# Side-chain recognition between a minibinder and an Enterococcus toxin

The target is the toxin component of a putative Enterococcus toxin-antitoxin system, or possibly one domain of it: MDKQIEEIVKILGTTVIYDEIENNAYYMTRFNLIVVNVKLSEFEQKKALLHELGHACEHQENYPLYKTAYALRSKMEYEADCFMVEKLLDEYLNSTGIAPERINYMKFIEDAKIDARYEDWVKTLLFNKLQRINFA

The starting design is a minibinder of 68 residues: QNFDPVNDPGATEEQKAAYYILLRQAMAEIEEDGMPLTPRQAFRILKKAVKKDPEKPARLAEIYGAME

A model of the two together, with the target as the first chain:
Amino acid sequence: MDKQIEEIVKILGTTVIYDEIENNAYYMTRFNLIVVNVKLSEFEQKKALLHELGHACEHQENYPLYKTAYALRSKMEYEADCFMVEKLLDEYLNSTGIAPERINYMKFIEDAKIDARYEDWVKTLLFNKLQRINFA
Amino acid sequence: QNFDPVNDPGATEEQKAAYYILLRQAMAEIEEDGMPLTPRQAFRILKKAVKKDPEKPARLAEIYGAME
């Protein structure tokens, strides 16, 4: 478990258990206890845990820590999306055979149906690929 | 169902009493909140929680026991 998540758990005094359950996770208020579905991937377990830590923060009325837990979950989701966009670009270049210096990044964004908020990330990815090609 | 949470041969009498109090509270929360946990799942989860943090469930059992 990431050190930041561990710190939130420690501050709240919450007990975290992993077991087979029907949903992603549960917060049992009477026990200050979070149960996380053990069958989820490690990434999904962390997301589910952070979601339930938000409920624990609300229960304890610790709103600054609530914001911290929310920001951590949002950061994880953004980083996962950025990684997905990179993999989509790699697949696009491989399948089309278009050289990175010739690609229209706006066309890629439209074709892959990527949210426009990732435009700068796509430009960065292409710039990095061009630097690697020029040095090879 | 005929579920006995204190059928652990290694459990002390205090631990058995604490399990009963905590299980009763877990069943109440499931019933009130509509949580999709079975009594068997609730028992398994509480047993793991006691092993992970033995002092916390005991404190909760004292609190809830005093409220009853």

The site consists of several target strands and their adjoining loops. One stretch, from T15 to D19, offers backbone hydrogen bonds, the nonpolar I17 and the acidic D19, and leads into a loop containing E20, I21 and E22. The target's Y26, M28, L33 and V35 add largely hydrophobic surface, while another loop presents T29, R30 and F31. The binder meets this site with three helices and the loops between them.

Every gain, loss or lack of change described here is a computational estimate, and the structures too are computed rather than measured. Each variant is made from the working design, meaning the best design so far, and is compared with it.

## The helices against the strands and the R30 loop

The double replacement I45K/L60M, in binder helices 2 and 3, is predicted to be very harmful. In the starting design, I45 rests against the target's D19 and V35, and L60 against its F31. The variant cannot be placed reliably on the target, so its contacts are unknown. Burying a lysine's charge in a space suited to isoleucine is a plausible cost, but its effect cannot be separated from that of the methionine.

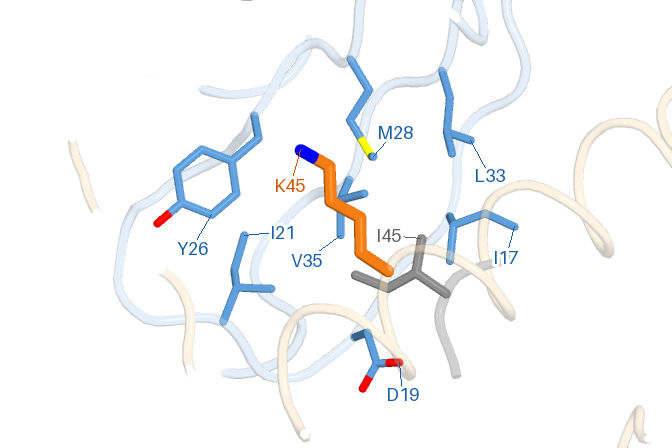
I45K is laid onto the earlier design's pose, with the old side chain in gray, the new one in orange and target residues, including I17, D19 and V35, in blue. The close-ups each come from a single predicted structure, whose polar contacts are dashed; the description keeps to bonds found in a majority of the models.

In helix 1, E29T/E32V is predicted to be harmful. The binder's E29 lies against target M28 and R30 and forms hydrogen bonds with the T29 side chain and the backbone of T29 and R30. Its neighbor E32 makes a salt bridge with target R30. No dependable arrangement emerges for the variant, but these shorter, uncharged side chains probably cannot reproduce that polar network.

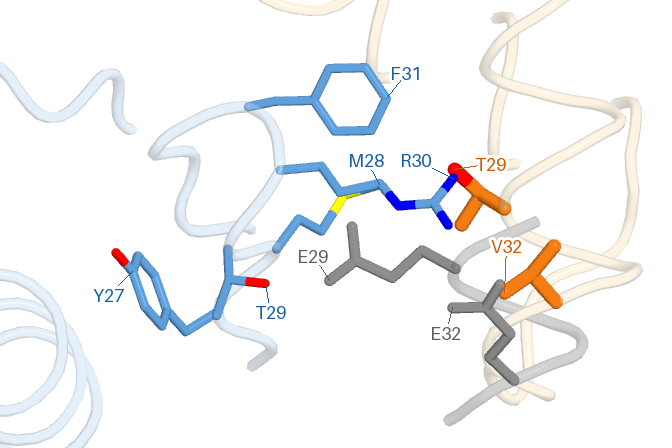
E29T/E32V is shown with target M28, T29, R30 and F31.

A harmful effect is predicted for K48D in helix 2. The lysine uses its whole length, touching target I17, donating a hydrogen bond to the Y18 backbone and pairing with the charge of D19. The variant's position is uncertain, although an aspartate would be expected to lack this reach and to repel D19.

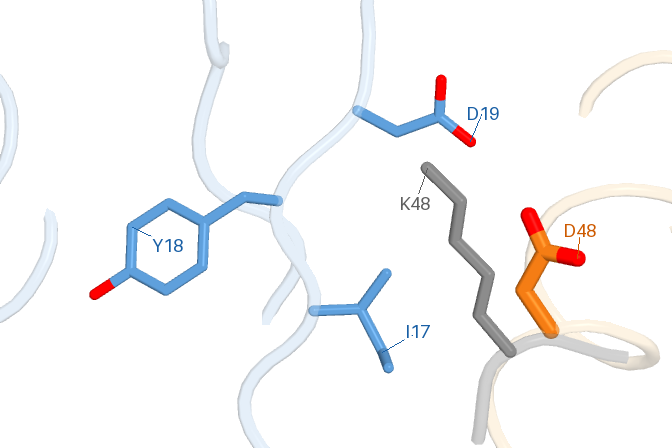
K48D is shown beside target I17, Y18 and D19.

I45S, on the same helix, is predicted to be very harmful. Serine removes most of the nonpolar bulk that meets target D19 and V35, and the resulting complex is too uncertain to interpret. As a single replacement, it shows that position 45 matters in its own right. Together with the earlier lysine variant, it suggests a need for hydrophobic filling here.

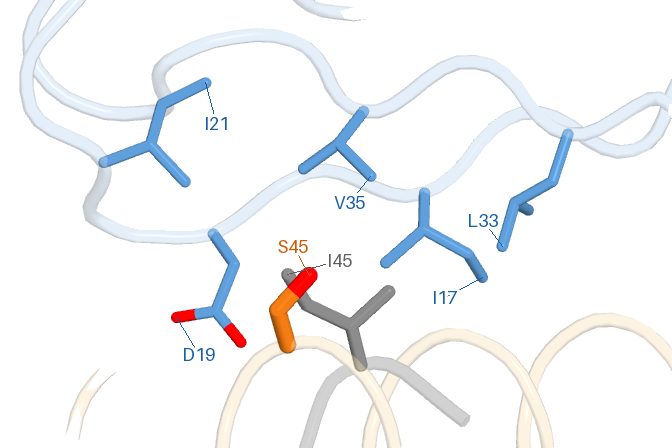
I45S is laid onto the earlier design's pose among target I17, D19, I21, L33 and V35.

Combining replacements in helices 2 and 3, K48Y/K56Q is predicted to be severely harmful. Tyrosine cannot supply the salt bridge that K48 makes with target D19. The binder's K56 donates hydrogen bonds to target T15 and to the backbone of G13, F31 and N32, a cluster of oxygen atoms that probably suits an ammonium group better than a neutral amide. No trustworthy pose is available, and either replacement could account for much of the loss.

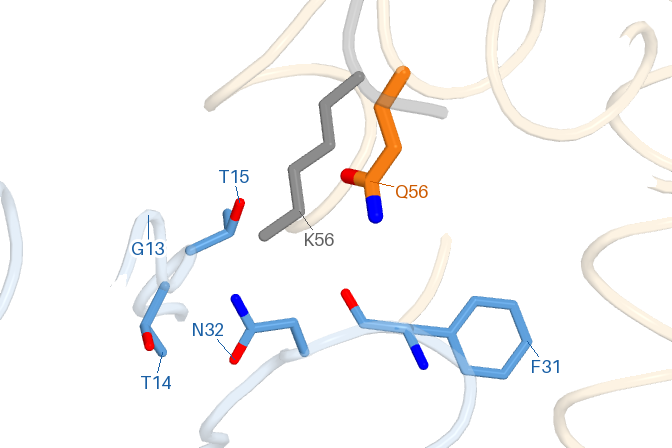
K56Q is laid onto the earlier design's pose near target G13, T15, F31 and N32.

## The loop beside target Y26

P36D, in the loop between binder helices 1 and 2, is predicted to be very helpful. Proline simply leans on target Y26, whereas the new residue forms a hydrogen bond to Y26 through its backbone and contacts target E22. Proline has no backbone NH, so freeing that group may explain the gain, which comes despite the like charges of aspartate and E22.

Elsewhere, binder I45 gains contact with target I17, and binder K48 with target D19. The binder's A49 and K52 lose touch with I17, and its Q25 with target F31. This variant becomes the working design.

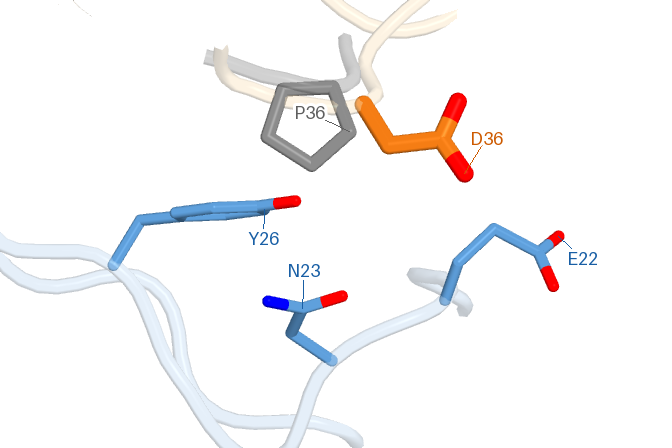
P36D is shown with target E22, N23 and Y26.

## The flanks of helices 2 and 3

In helix 3, E62A is predicted to be harmless. Neither glutamate nor alanine makes a lasting contact with the target, which fits the essentially unchanged result. The working design keeps E62.

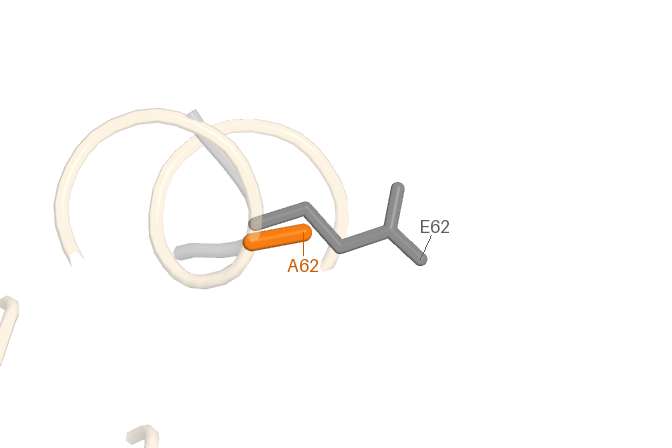
E62A is shown with no target residue close enough to draw.

The charge reversal K51E, in helix 2, is predicted to be harmless too. Neither side chain engages the target steadily. The contrast with K48D, about a turn away, suggests that a charge matters chiefly where it has a partner. The replacement is not carried forward.

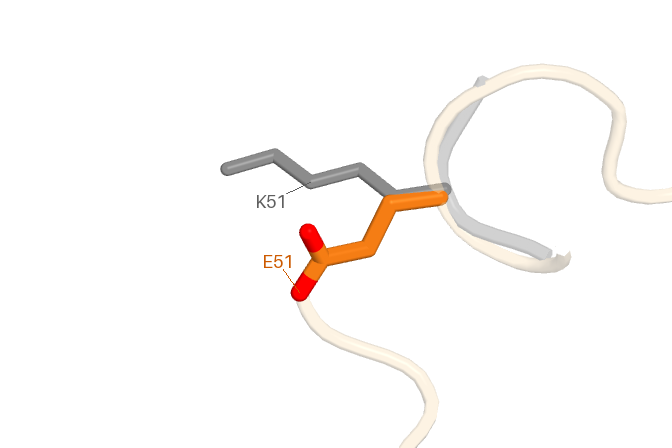
K51E appears without target residues, as none lies nearby.

## From target I21 to the R30 loop

The loop variant M35Y/L37E is predicted to be very harmful. Binder M35 touches both Y26 and M28 of the target, while the tyrosine reaches only Y26. At binder position 37, glutamate keeps leucine's contacts with target I21 and Y26 and adds a hydrogen bond to the E22 backbone. Between them, binder D36 is no longer close to the charge of E22, but it also loses its backbone bond to Y26. That loss, reduced cover of M28 and a carboxylate against nonpolar surface may all contribute.

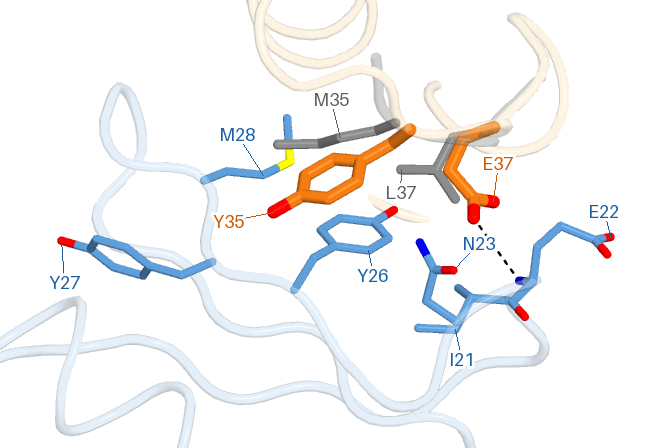
M35Y/L37E is shown with target I21, E22, Y26 and M28.

For E29M in helix 1, the predicted effect is strongly harmful. Methionine lies against target M28 and F31 but gives up all of glutamate's hydrogen bonds to T29 and R30. Binder L22 and A26 also lose contact with F31, and binder Q25 loses its bond to R30, although the binder's R59 now touches the F31 ring. The glutamate's polar network appears to hold helix 1 in register, consistent with the earlier threonine variant.

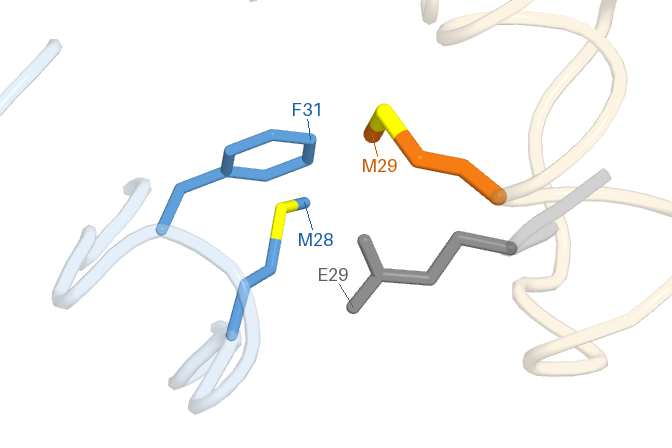
E29M is shown near target M28 and F31, with the old binder laid onto the new pose.

## Around target F31 and T15

L22V/L60E, which alters helices 1 and 3, is predicted to be very harmful. Both leucines touch target F31, as do their replacements, and the glutamate also reaches target N32. However, binder K56 loses its hydrogen bonds to the backbone of F31 and N32. A carboxylate beside the aromatic ring may be poorly solvated or may divert the lysine, and the smaller valine may fit less snugly. Their shares of the loss are unresolved.

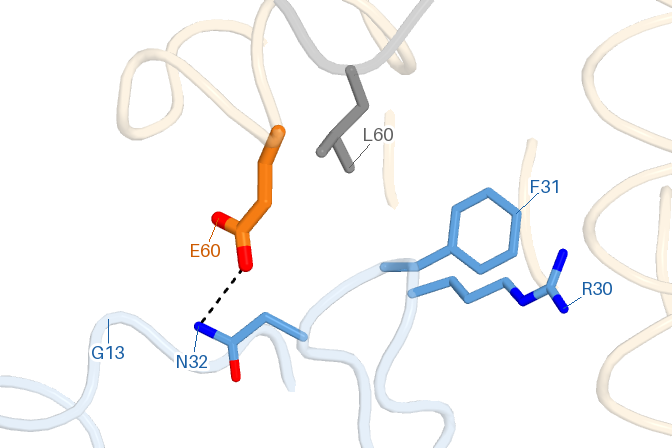
L60E is shown with target G13, R30, F31 and N32.

D53E/P57F, spanning helix 3 and the loop before it, is predicted to be helpful. Binder D53 only grazes target T15, whereas the longer glutamate rests against it and forms a hydrogen bond. P57 has no steady partner, but phenylalanine meets both T15 and F31 of the target. Nearby packing shifts in both directions: binder Q25 regains F31, for example, while binder A49 trades target L33 for I17. Both replacements plausibly help by reaching across a gap, though this comparison credits only the pair. They join P36D in the working design.

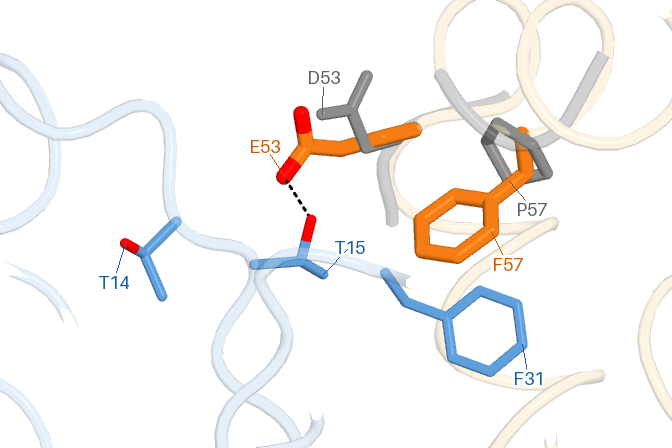
D53E/P57F is shown beside target T14, T15 and F31.

On helix 1, Q25I/A26Y is predicted to be harmful. Isoleucine touches target R30 and F31 but cannot make glutamine's hydrogen bond to R30. The new tyrosine extends alanine's contact with F31 to target M28 and L33. Binder E29 gains a salt bridge with R30, while binder L46 loses contact with F31. Broader contact evidently does not ensure a better fit: the large ring may crowd its neighbors, or the missing hydrogen bond may outweigh the additions.

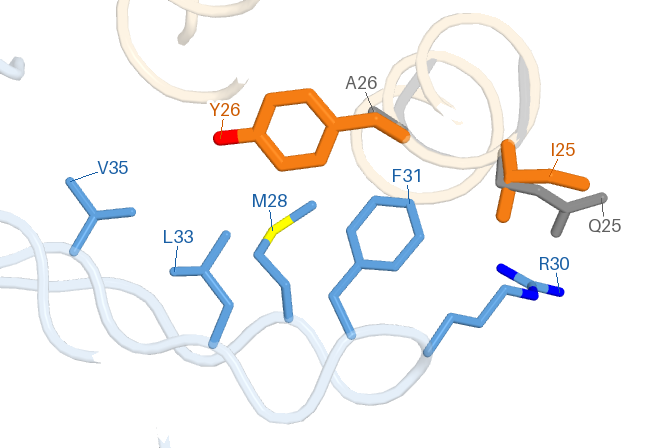
Q25I/A26Y is shown with target M28, R30, F31 and L33, with the old binder laid onto the new pose.

## The periphery and the end of helix 3

D8E, in a loop near the binder's N terminus, is predicted to be harmless. It preserves the charge and lengthens the side chain, with no persistent target contact before or after. The working design retains D8.

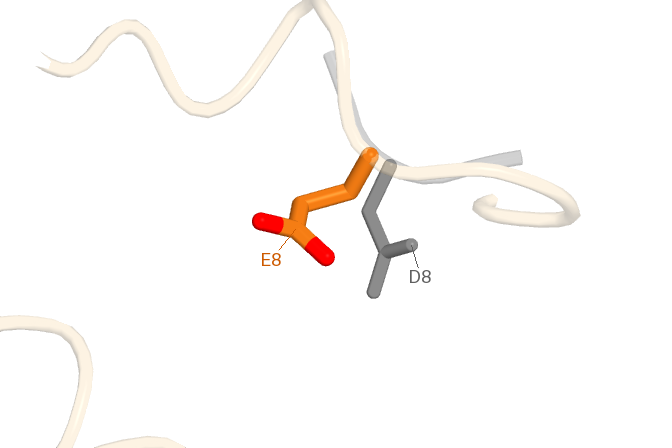
D8E is shown with no target residue in drawing range.

Near the end of helix 3, Y64F is predicted to be highly harmful. Tyrosine lies against target R30 and forms a hydrogen bond to its backbone. Phenylalanine lacks only the hydroxyl, yet it keeps no steady contact at all. Binder L22 and Q25 also lose their contacts with this target loop, despite some added packing along helix 2. The hydroxyl probably anchors the ring and helps seat the surrounding helices.

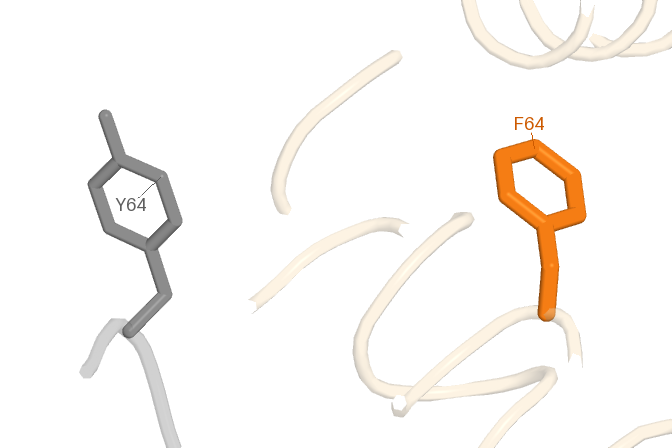
Y64F is shown with the old binder laid onto the new pose and no target residue near enough to draw.

E62A, now made in the working design that carries P36D/D53E/P57F, is again predicted to be harmless. Position 62 still has no stable target contact with either side chain, and the glutamate stays.

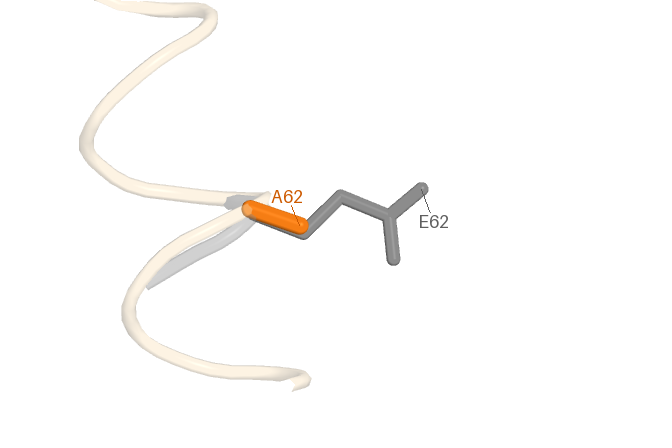
E62A is shown with no target residue close enough to appear.

## The sides of the F31 ring

The helix 1 replacement L22D is predicted to be very harmful. Leucine sits against target F31, whereas aspartate leaves the ring and only brushes target R30. Binder Q25 and A26 lose F31 as well, and Q25 loses its hydrogen bond to R30. A short, charged side chain seems unable to maintain this side of the nonpolar enclosure.

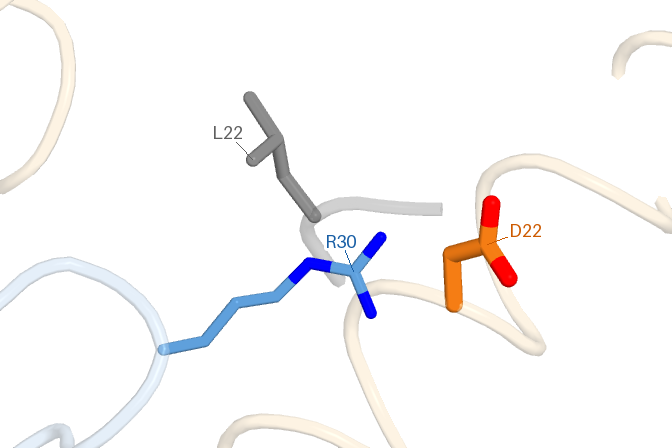
L22D is shown near target R30, with the old binder laid onto the new pose.

A strongly harmful effect is predicted for F57N in helix 3. Asparagine forms a hydrogen bond to target T15 but gives up phenylalanine's packing against T15 and F31. Binder L22 and A26 also lose F31, and binder Q25 its bond to target R30, which new contacts elsewhere do not offset. Since binder E53 is unchanged, this variant supports a role for the phenylalanine itself, probably in enclosing F31, although it does not reveal what E53 contributes.

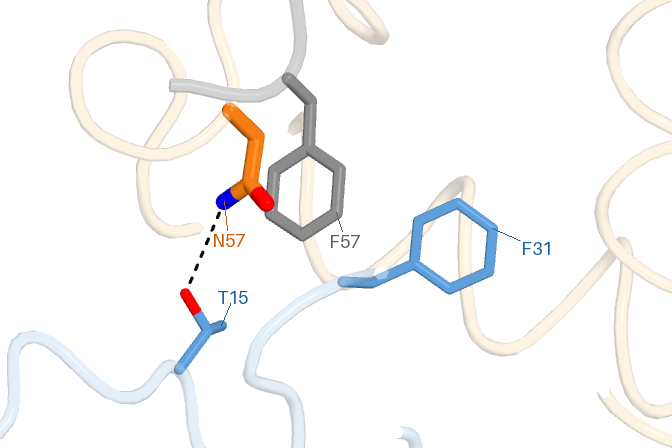
F57N is shown beside target T15 and F31.

## The whole interface

The best design of the series carries P36D/D53E/P57F. Together these replacements are predicted to be very helpful relative to the start, and the interface is modelled with confidence.

Its sequence is: QNFDPVNDPGATEEQKAAYYILLRQAMAEIEEDGMDLTPRQAFRILKKAVKKEPEKFARLAEIYGAME

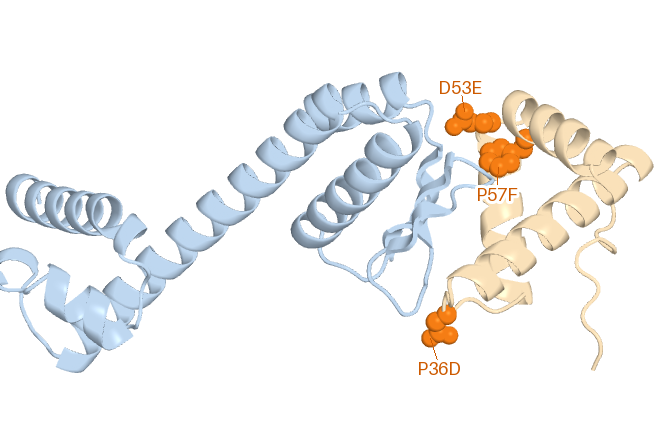
The whole final complex is shown with the target in pale blue, the binder in pale orange and the side chains that differ from the start as orange spheres.

The predictions favor a binder that surrounds target F31 with nonpolar side chains, notably leucine at 22 and phenylalanine at 57, accompanied by L46, L60 and a small A26. They also favor precise hydrogen bonds to the same target loop, from glutamate at 29 and the tyrosine hydroxyl at 64. Binder Q25, E32 and K56 extend this polar network, and E53 reaches target T15, although these are tested only in paired replacements.

Along the target strands, the preferred binder has a hydrophobic isoleucine at 45 and a long, positive lysine at 48 facing target D19. Beside target Y26, it has aspartate in place of proline at 36, probably for the backbone hydrogen bond, between the nonpolar M35 and L37.

The predictions disfavor acidic side chains at the hydrophobic contacts or at position 48, small polar residues in place of packing groups, and the exchange of anchoring hydrogen bonds for nonpolar contact. Binder positions 8, 51 and 62, which make no steady contact with the target, tolerate the replacements tried but gain nothing from them.